Side-chain changes in a minibinder against a barstar domain-containing protein

A surface that sets carboxylates beside nonpolar side chains poses a chemical problem: a partner must cover it without paying too much for stripping water from the charged groups. The site considered here, on a barstar (barnase inhibitor) domain-containing protein from Pseudomonadota, was such a surface, formed by helices carrying aspartates alongside aliphatic and aromatic residues.

Target sequence: MSDLCRRLQNVQEAGVYRLNCPLADLRESAAECGFAMFEADIAAASGKGEVLAELARAIAAPDWFGHNWDALADTLGDLSWRPAPGYVLLLHGESSGEPRLDNVLDATVSFWELQHKAFWVFFA

Starting sequence of the 67-residue minibinder: HVSEEEIKRVLRIAFRAAMREFEELEGSSVVKVRYFIKDGVLYLIMLYRDENGNPDEIVKSEPLKPN

Backbone model:
Amino acid sequence: MSDLCRRLQNVQEAGVYRLNCPLADLRESAAECGFAMFEADIAAASGKGEVLAELARAIAAPDWFGHNWDALADTLGDLSWRPAPGYVLLLHGESSGEPRLDNVLDATVSFWELQHKAFWVFFA
Amino acid sequence: HVSEEEIKRVLRIAFRAAMREFEELEGSSVVKVRYFIKDGVLYLIMLYRDENGNPDEIVKSEPLKPN
């Protein structure tokens, strides 16, 4: 078991981070742990709508996904279509222009912690 | 007795309601989500800092179905 896989399984450490290791290592460790991994590229997204669309696509959001922040939180807190012992969300780009995204991500991490599952977010 | 599945179902309902109310708050930031159960009711607490940095909370409650 890799050190990163061991860390990913630590529910209390799960959170929102800037990725500080090679992307391939993250992908390999998530696979080793059996974690579901979602990758979204928001680097070129301009505004709320494009960010939401990229995230919805990355997590295979259901057809009923409403394109707003509370709907994103609801969908990220569900993930019943991708059951897993834990989750990794990799985001290419920055969220600095969308403060509501940070809030949704922080709430999502805390919500999964209540259910004893790690939800990790990495900005790359 | 209440199943883990029922707790998860109710947690999601309460979480969605809390996030919907939180979305109406300008300039606020989420700190933590917690819950407790008392007398067959689940209470979800969303801790946040308001736009002035002051701590506050949103509380949502839902009854649990026993087995």

All structures and binding effects were computed, and none was tested experimentally. Each round altered the template, meaning the best design up to that point, and changes were carried forward only where stated.

In round 1, tyrosine in place of binder Lys32 was predicted to impair binding. Both side chains, on the first strand, only grazed target Ser110, so the contacts did not explain the loss.

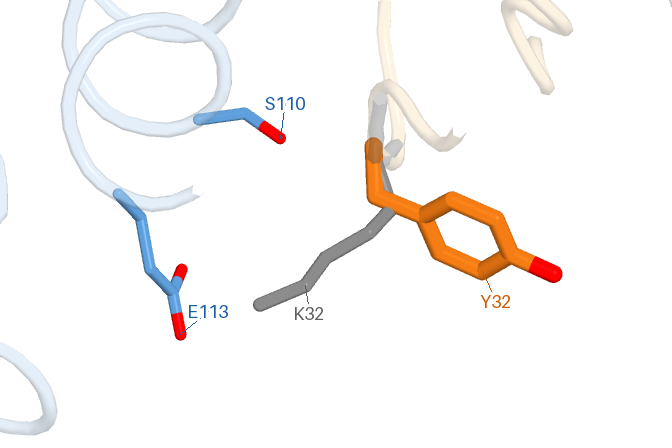
Tyrosine in place of binder Lys32 near target Ser110 and Glu113, with the old side chain gray, the new one orange and target residues blue. The close-ups each come from a single predicted structure, whose polar contacts are dashed; the text counts only contacts that most of the models share.

Round 2 put arginine in place of binder Leu11 and lysine in place of Ser29, which sharply reduced modelled binding. Leu11, on the first helix, had rested against target Phe111, whereas Ser29, on the first strand, had scarcely reached target Asn103. The variant could not be placed reliably on the target. A charge at a nonpolar contact was a plausible cause, but neither change was tried alone.

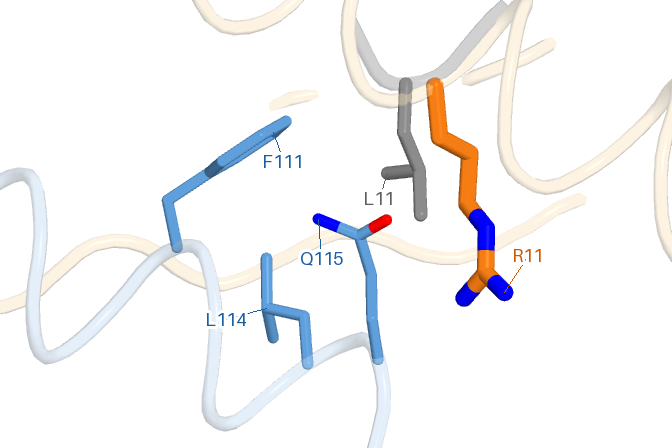
Arginine in place of binder Leu11, laid onto the template's pose, with target Phe111, Leu114 and Gln115.

In round 3, the binder with glutamate in place of Arg16 and histidine in place of Leu25 was predicted to fall far short of the template. On the helix, a salt bridge to target Asp74 gave way to a like charge near target Asp70, while loop position 25 lost its backbone hydrogen bond to target Arg100. Binder Arg20 and Glu23 also lost polar bonds to target Asp70. Repulsion probably contributed, although the two changes could not be separated.

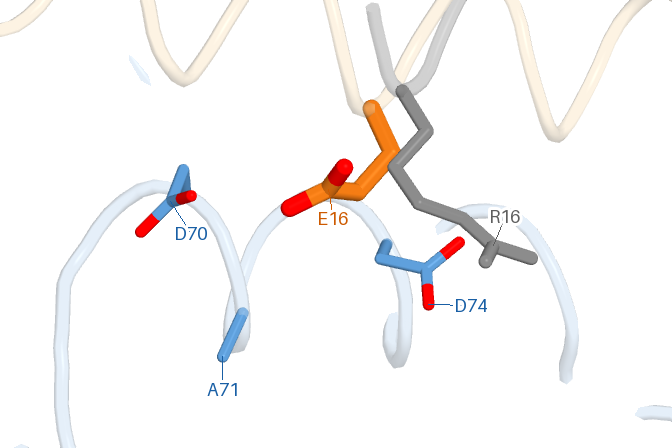
Glutamate in place of binder Arg16, with target Asp70, Ala71 and Asp74.

The round 4 variant, with glutamine in place of binder Lys8, engaged the target about as strongly as the template in the model. Either helix residue merely brushed target Gln115, suggesting that the charge mattered little there.

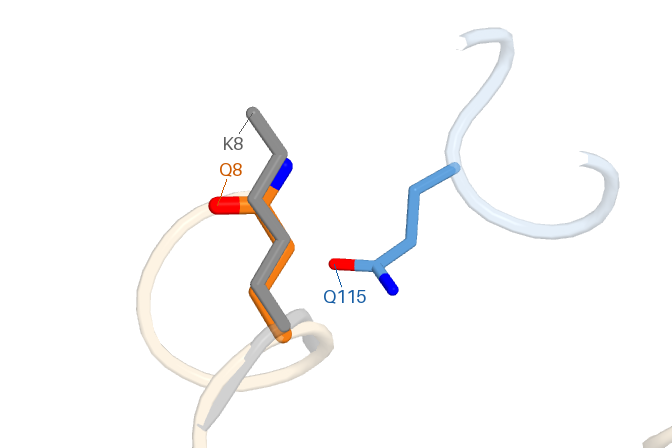
Glutamine in place of binder Lys8, with target Gln115.

In round 5, the expected effect on affinity of glutamate in place of binder Arg12 was strongly detrimental. The arginine had reached from the helix to form salt bridges with target Asp74 and Asp78. Glutamate lay against target Phe111 but brought its negative charge close to Asp78, apparently turning attraction into repulsion. A new salt bridge between binder Glu23 and target Arg100 did not compensate.

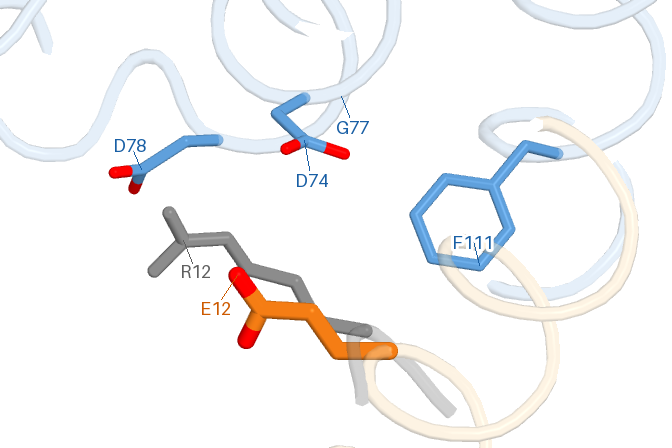
Glutamate in place of binder Arg12, with target Asp74, Gly77, Asp78 and Phe111.

With phenylalanine in place of binder Arg34 in round 6, the computed verdict was impaired binding. Both residues made only glancing contact from the strand with target Leu114. Binder Glu23 lost its hydrogen bond to the backbone of target Asp70, but no local contact accounted for the result.

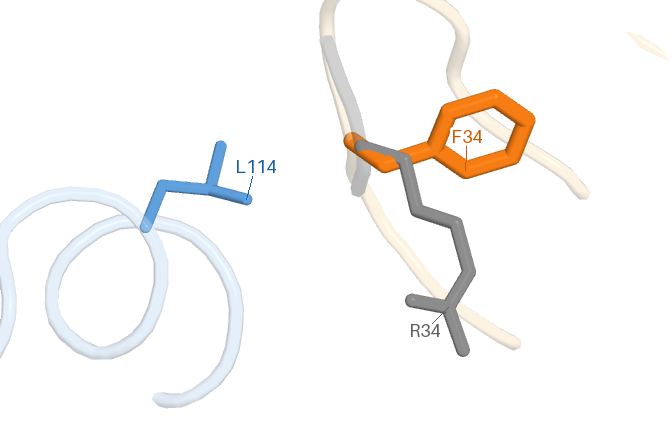
Phenylalanine in place of binder Arg34, with target Leu114.

In round 7, tryptophan in place of binder Tyr35 greatly reduced predicted binding. The tyrosine, on the strand, had packed against target Leu114, and with tryptophan no dependable binding arrangement emerged. The larger indole may not have fitted the available space.

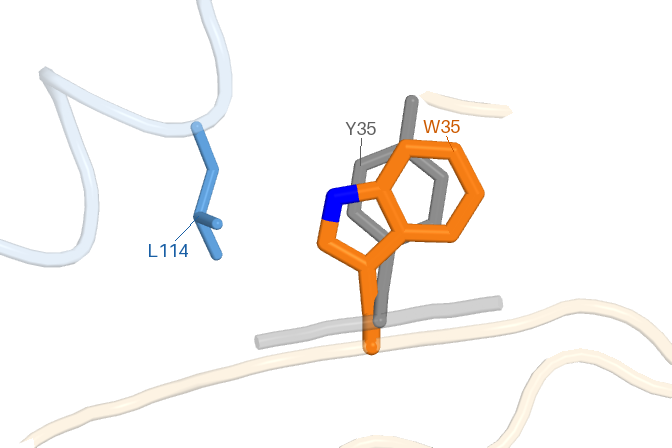
Tryptophan in place of binder Tyr35, with target Leu114.

In round 8, the binder with asparagine in place of Glu23 was predicted to outbind the template by a wide margin. This helix glutamate had contacted target Trp69 and Asp70 and hydrogen-bonded to the latter's backbone, at the price of holding two carboxylates close together. Asparagine formed a hydrogen bond to Asp70 and retained the backbone hydrogen bond with target Arg100. Relief of repulsion probably outweighed the loss of binder Arg20's salt bridge to Asp70. This variant became the template.

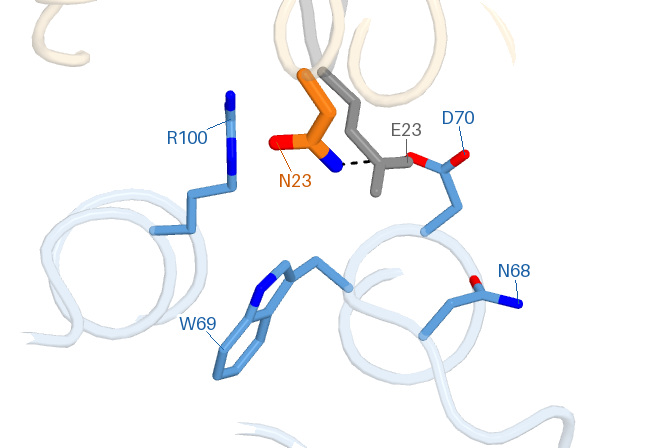
Asparagine in place of binder Glu23, with target Asn68, Trp69, Asp70 and Arg100.

The round 9 variant, with tyrosine in place of binder Phe15, was computed to engage the target about as strongly as the template. Both rings extended from the helix onto target Ala107 and Phe111, and the added hydroxyl seemed to be tolerated without benefit.

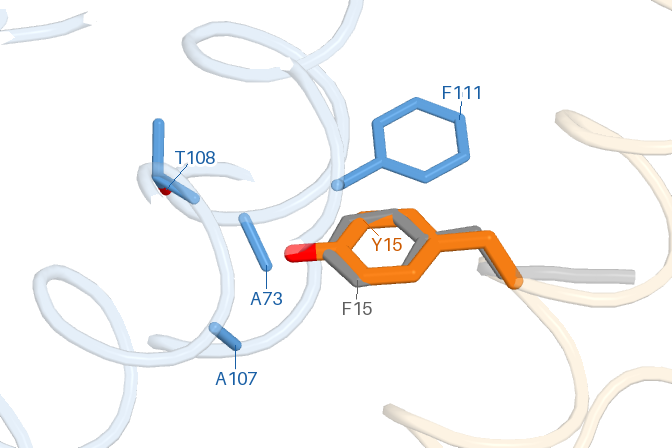
Tyrosine in place of binder Phe15, with target Ala73, Ala107, Thr108 and Phe111.

In round 10, the predicted effect of tyrosine in place of binder Arg16, together with histidine in place of Lys32, was strongly detrimental. Tyrosine lay against target Asp70 and Asp74 but could not replace the salt bridge to Asp74. Lys32 had paired with target Glu113 in this template, whereas histidine only skimmed target Ser110. Binder Phe15 gained contact with target Ala73, and binder Leu25 lost its bond to target Arg100. Removing two ion pairs offered a likely explanation.

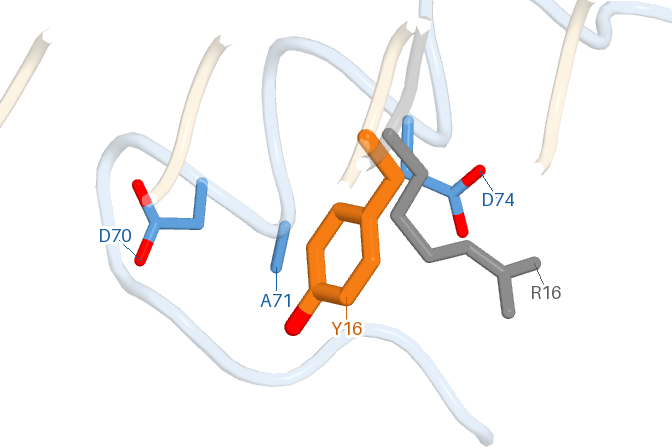
Tyrosine in place of binder Arg16, with target Asp70, Ala71 and Asp74.

When round 11 introduced tyrosine in place of binder Arg16 alone, the modelled verdict was impairment. The salt bridge to target Asp74 again gave way to packing, and binder Phe15 again reached target Ala73. Position 16 thus appeared to need its positive charge, and the smaller loss implied that His32 had added to the damage in round 10.

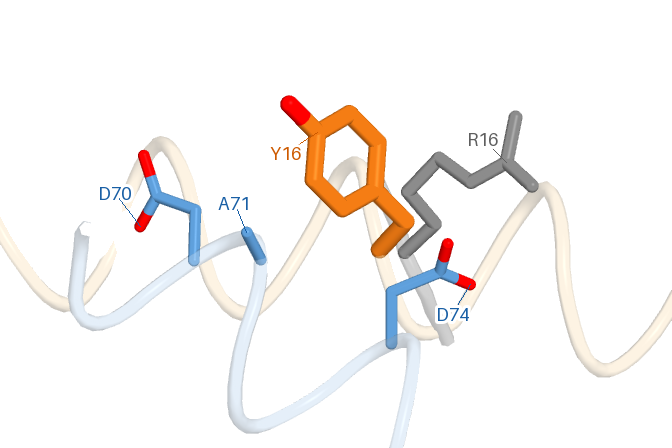
Tyrosine in place of binder Arg16 as a single change, with target Asp70, Ala71 and Asp74.

In round 12, leucine in place of binder Ser28 greatly lowered computed affinity. This loop position kept its backbone hydrogen bond to target Asn103, but nearby binder Val30 lost both its own bond to Asn103 and its contact with target Asp106. The bulkier residue may have disturbed the loop's passage into the strand.

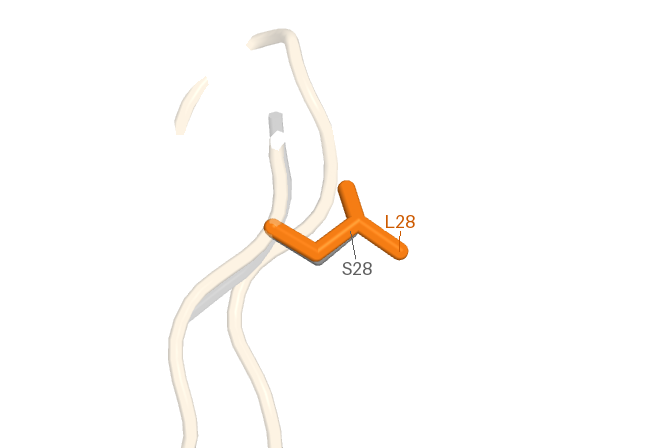
Leucine in place of binder Ser28, with no target residue near enough to be drawn.

In round 13, the binder with tyrosine in place of Leu25 underperformed the template in the prediction. The loop's backbone hydrogen bond to target Arg100 dwindled to a marginal contact. As the His25 variant had also lost this bond, leucine may have helped to position the backbone.

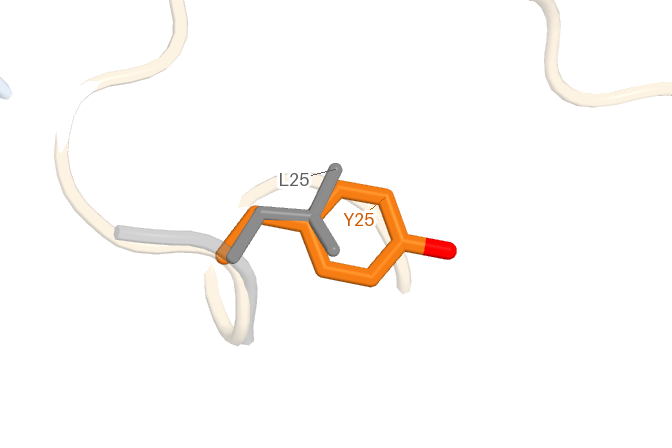
Tyrosine in place of binder Leu25, with no target residue within drawing range.

The round 14 variant, with leucine in place of binder Val33 and glutamate in place of Phe36, was predicted to engage the target more strongly than the template. Valine had touched target Ser110 and Leu114; leucine instead covered target Ala107, Ser110 and Phe111, preserving the strand's backbone hydrogen bond to Ser110. Farther along the strand, position 36 had no lasting target contact in either form. Binder Lys8 settled against target Gln115, while binder Lys32 lost its salt bridge to target Glu113. Better nonpolar packing was a plausible cause, though neither change was isolated. Both were carried into the new template.

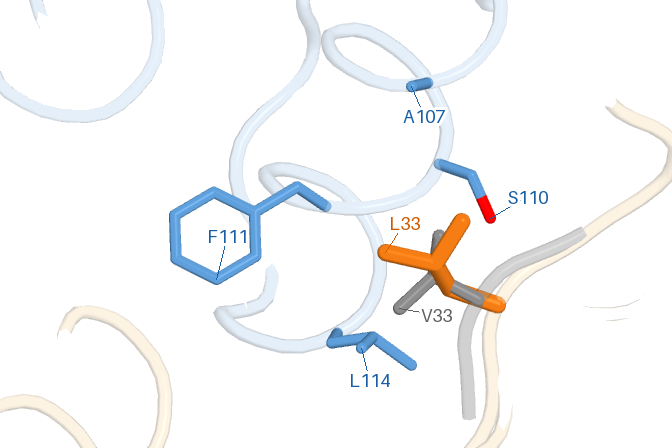
Leucine in place of binder Val33, with target Ala107, Ser110, Phe111 and Leu114.

In round 15, the expected effect on affinity of glutamate in place of binder Met19 was severely detrimental. From the helix, methionine had spanned target Ala73, Val104 and Ala107. Glutamate lost Val104 and probably paid a desolvation penalty among these nonpolar groups. Binder Arg20 and Leu25 also lost their contacts, although binder Leu33 reached target Leu114.

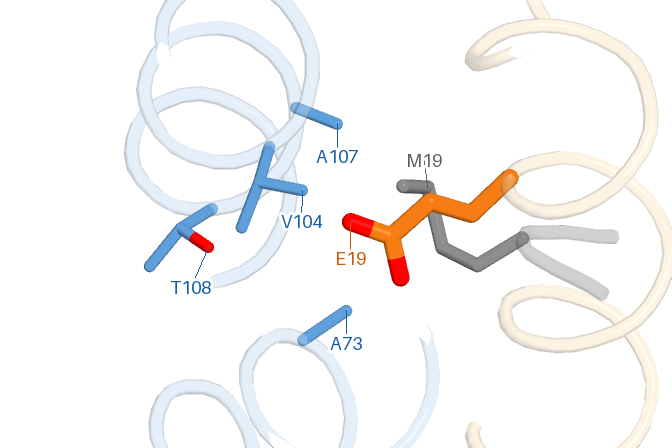
Glutamate in place of binder Met19, with target Ala73, Val104, Ala107 and Thr108.

With tyrosine in place of binder Leu33 in round 16, the computed verdict was a large impairment. The ring touched target Ala107 and Leu114 and the backbone bond survived, but packing against target Ser110 and Phe111 disappeared, as did the contacts of binder Lys8 and Leu25. Binder Arg12 regained a salt bridge to target Asp74, yet the space at position 33 seemed better suited to a smaller, aliphatic residue.

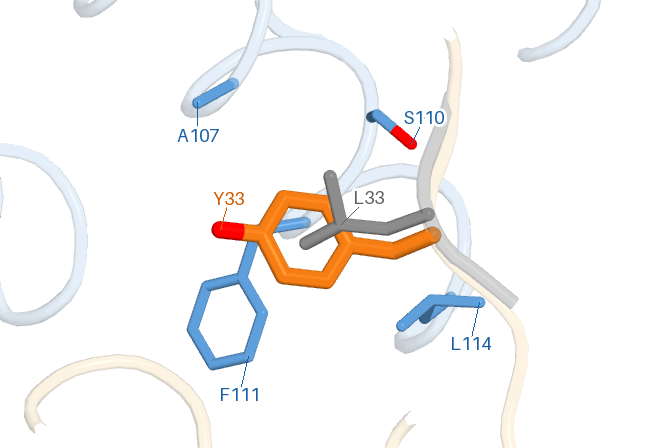
Tyrosine in place of binder Leu33, with target Ala107, Ser110, Phe111 and Leu114.

In round 17, the binder with lysine in place of Arg20 and phenylalanine in place of Asn23 roughly matched the template in predicted affinity. Lysine, on the helix, largely withdrew from target Asp70. Phenylalanine exchanged the hydrogen bonds at position 23 for packing against target Trp69, Asp70, Arg100 and Val104. Binder Leu25 and Val30 each lost a contact, while binder Arg12 paired with target Asp74, so gains and losses may have cancelled.

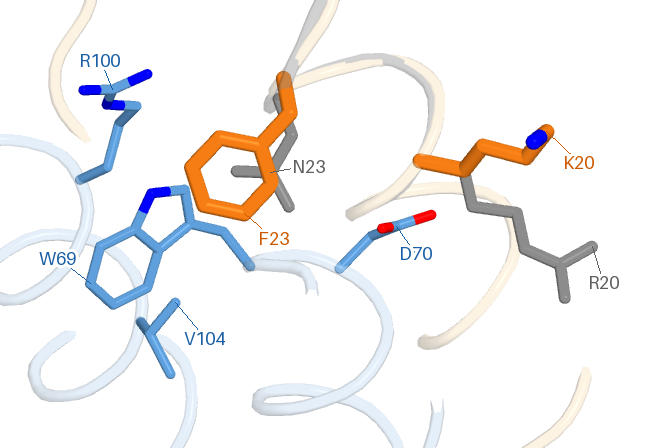
Phenylalanine in place of binder Asn23 and lysine in place of Arg20, with target Trp69, Asp70, Arg100 and Val104.

The round 18 variant, with methionine in place of binder Arg20 and threonine in place of Tyr35, engaged the target about as strongly as the template in the model. The new residues kept the respective contacts with target Asp70 and Leu114. Binder Leu11 replaced Lys8 against target Gln115, and binder Arg12 gained contacts with target Asp74 and Phe111. In this combination, neither the charge at position 20 nor the ring at position 35 appeared essential.

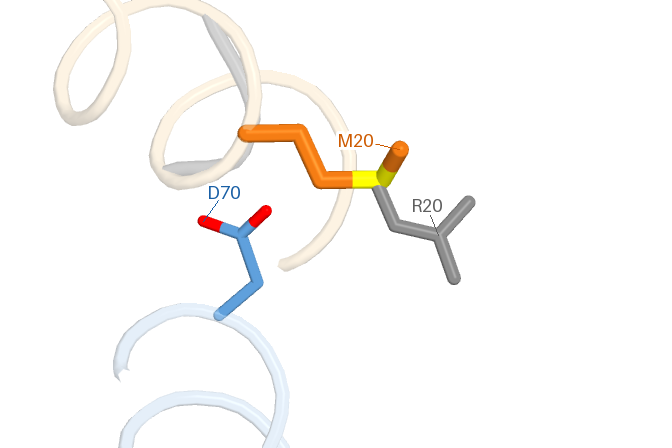
Methionine in place of binder Arg20, with target Asp70.

The best design overall was the round 14 template, carrying asparagine in place of Glu23, leucine in place of Val33 and glutamate in place of Phe36. Its interface was modelled with confidence, and it was predicted to bind far better than the starting design.

Final sequence: HVSEEEIKRVLRIAFRAAMREFNELEGSSVVKLRYEIKDGVLYLIMLYRDENGNPDEIVKSEPLKPN

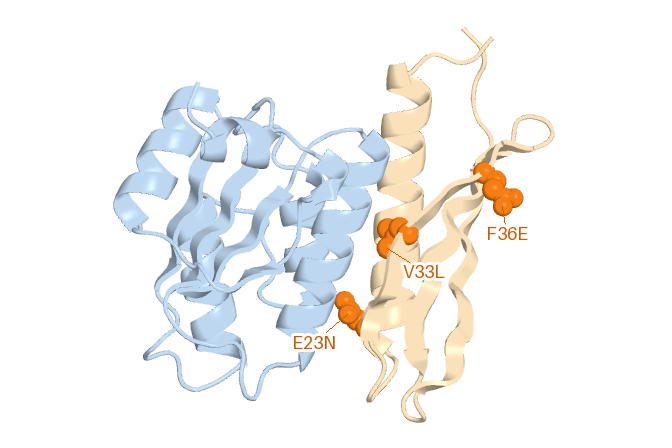
The whole final complex, with the target pale blue, the binder pale orange and side chains that differ from the start as orange spheres.

Taken together, the predictions favored a binder helix that answered the target's aspartates with arginines at positions 12 and 16 and an uncharged residue at position 23. Over the nonpolar surface around target Val104, Ala107 and Phe111, they favored binder Leu11, phenylalanine or tyrosine at position 15, Met19 and an aliphatic residue at position 33, which was leucine in the best design. They also favored keeping binder Leu25 and Ser28, in the loop that formed backbone hydrogen bonds with target Arg100 and Asn103, and, for less evident reasons, binder Lys32 and Arg34. Binder positions 8 and 20 tolerated the alternatives tried. The features to avoid were negative charge at binder positions 12, 16, 19 and 23, probably positive charge at position 11, and added bulk at positions 25, 28, 33 and 35.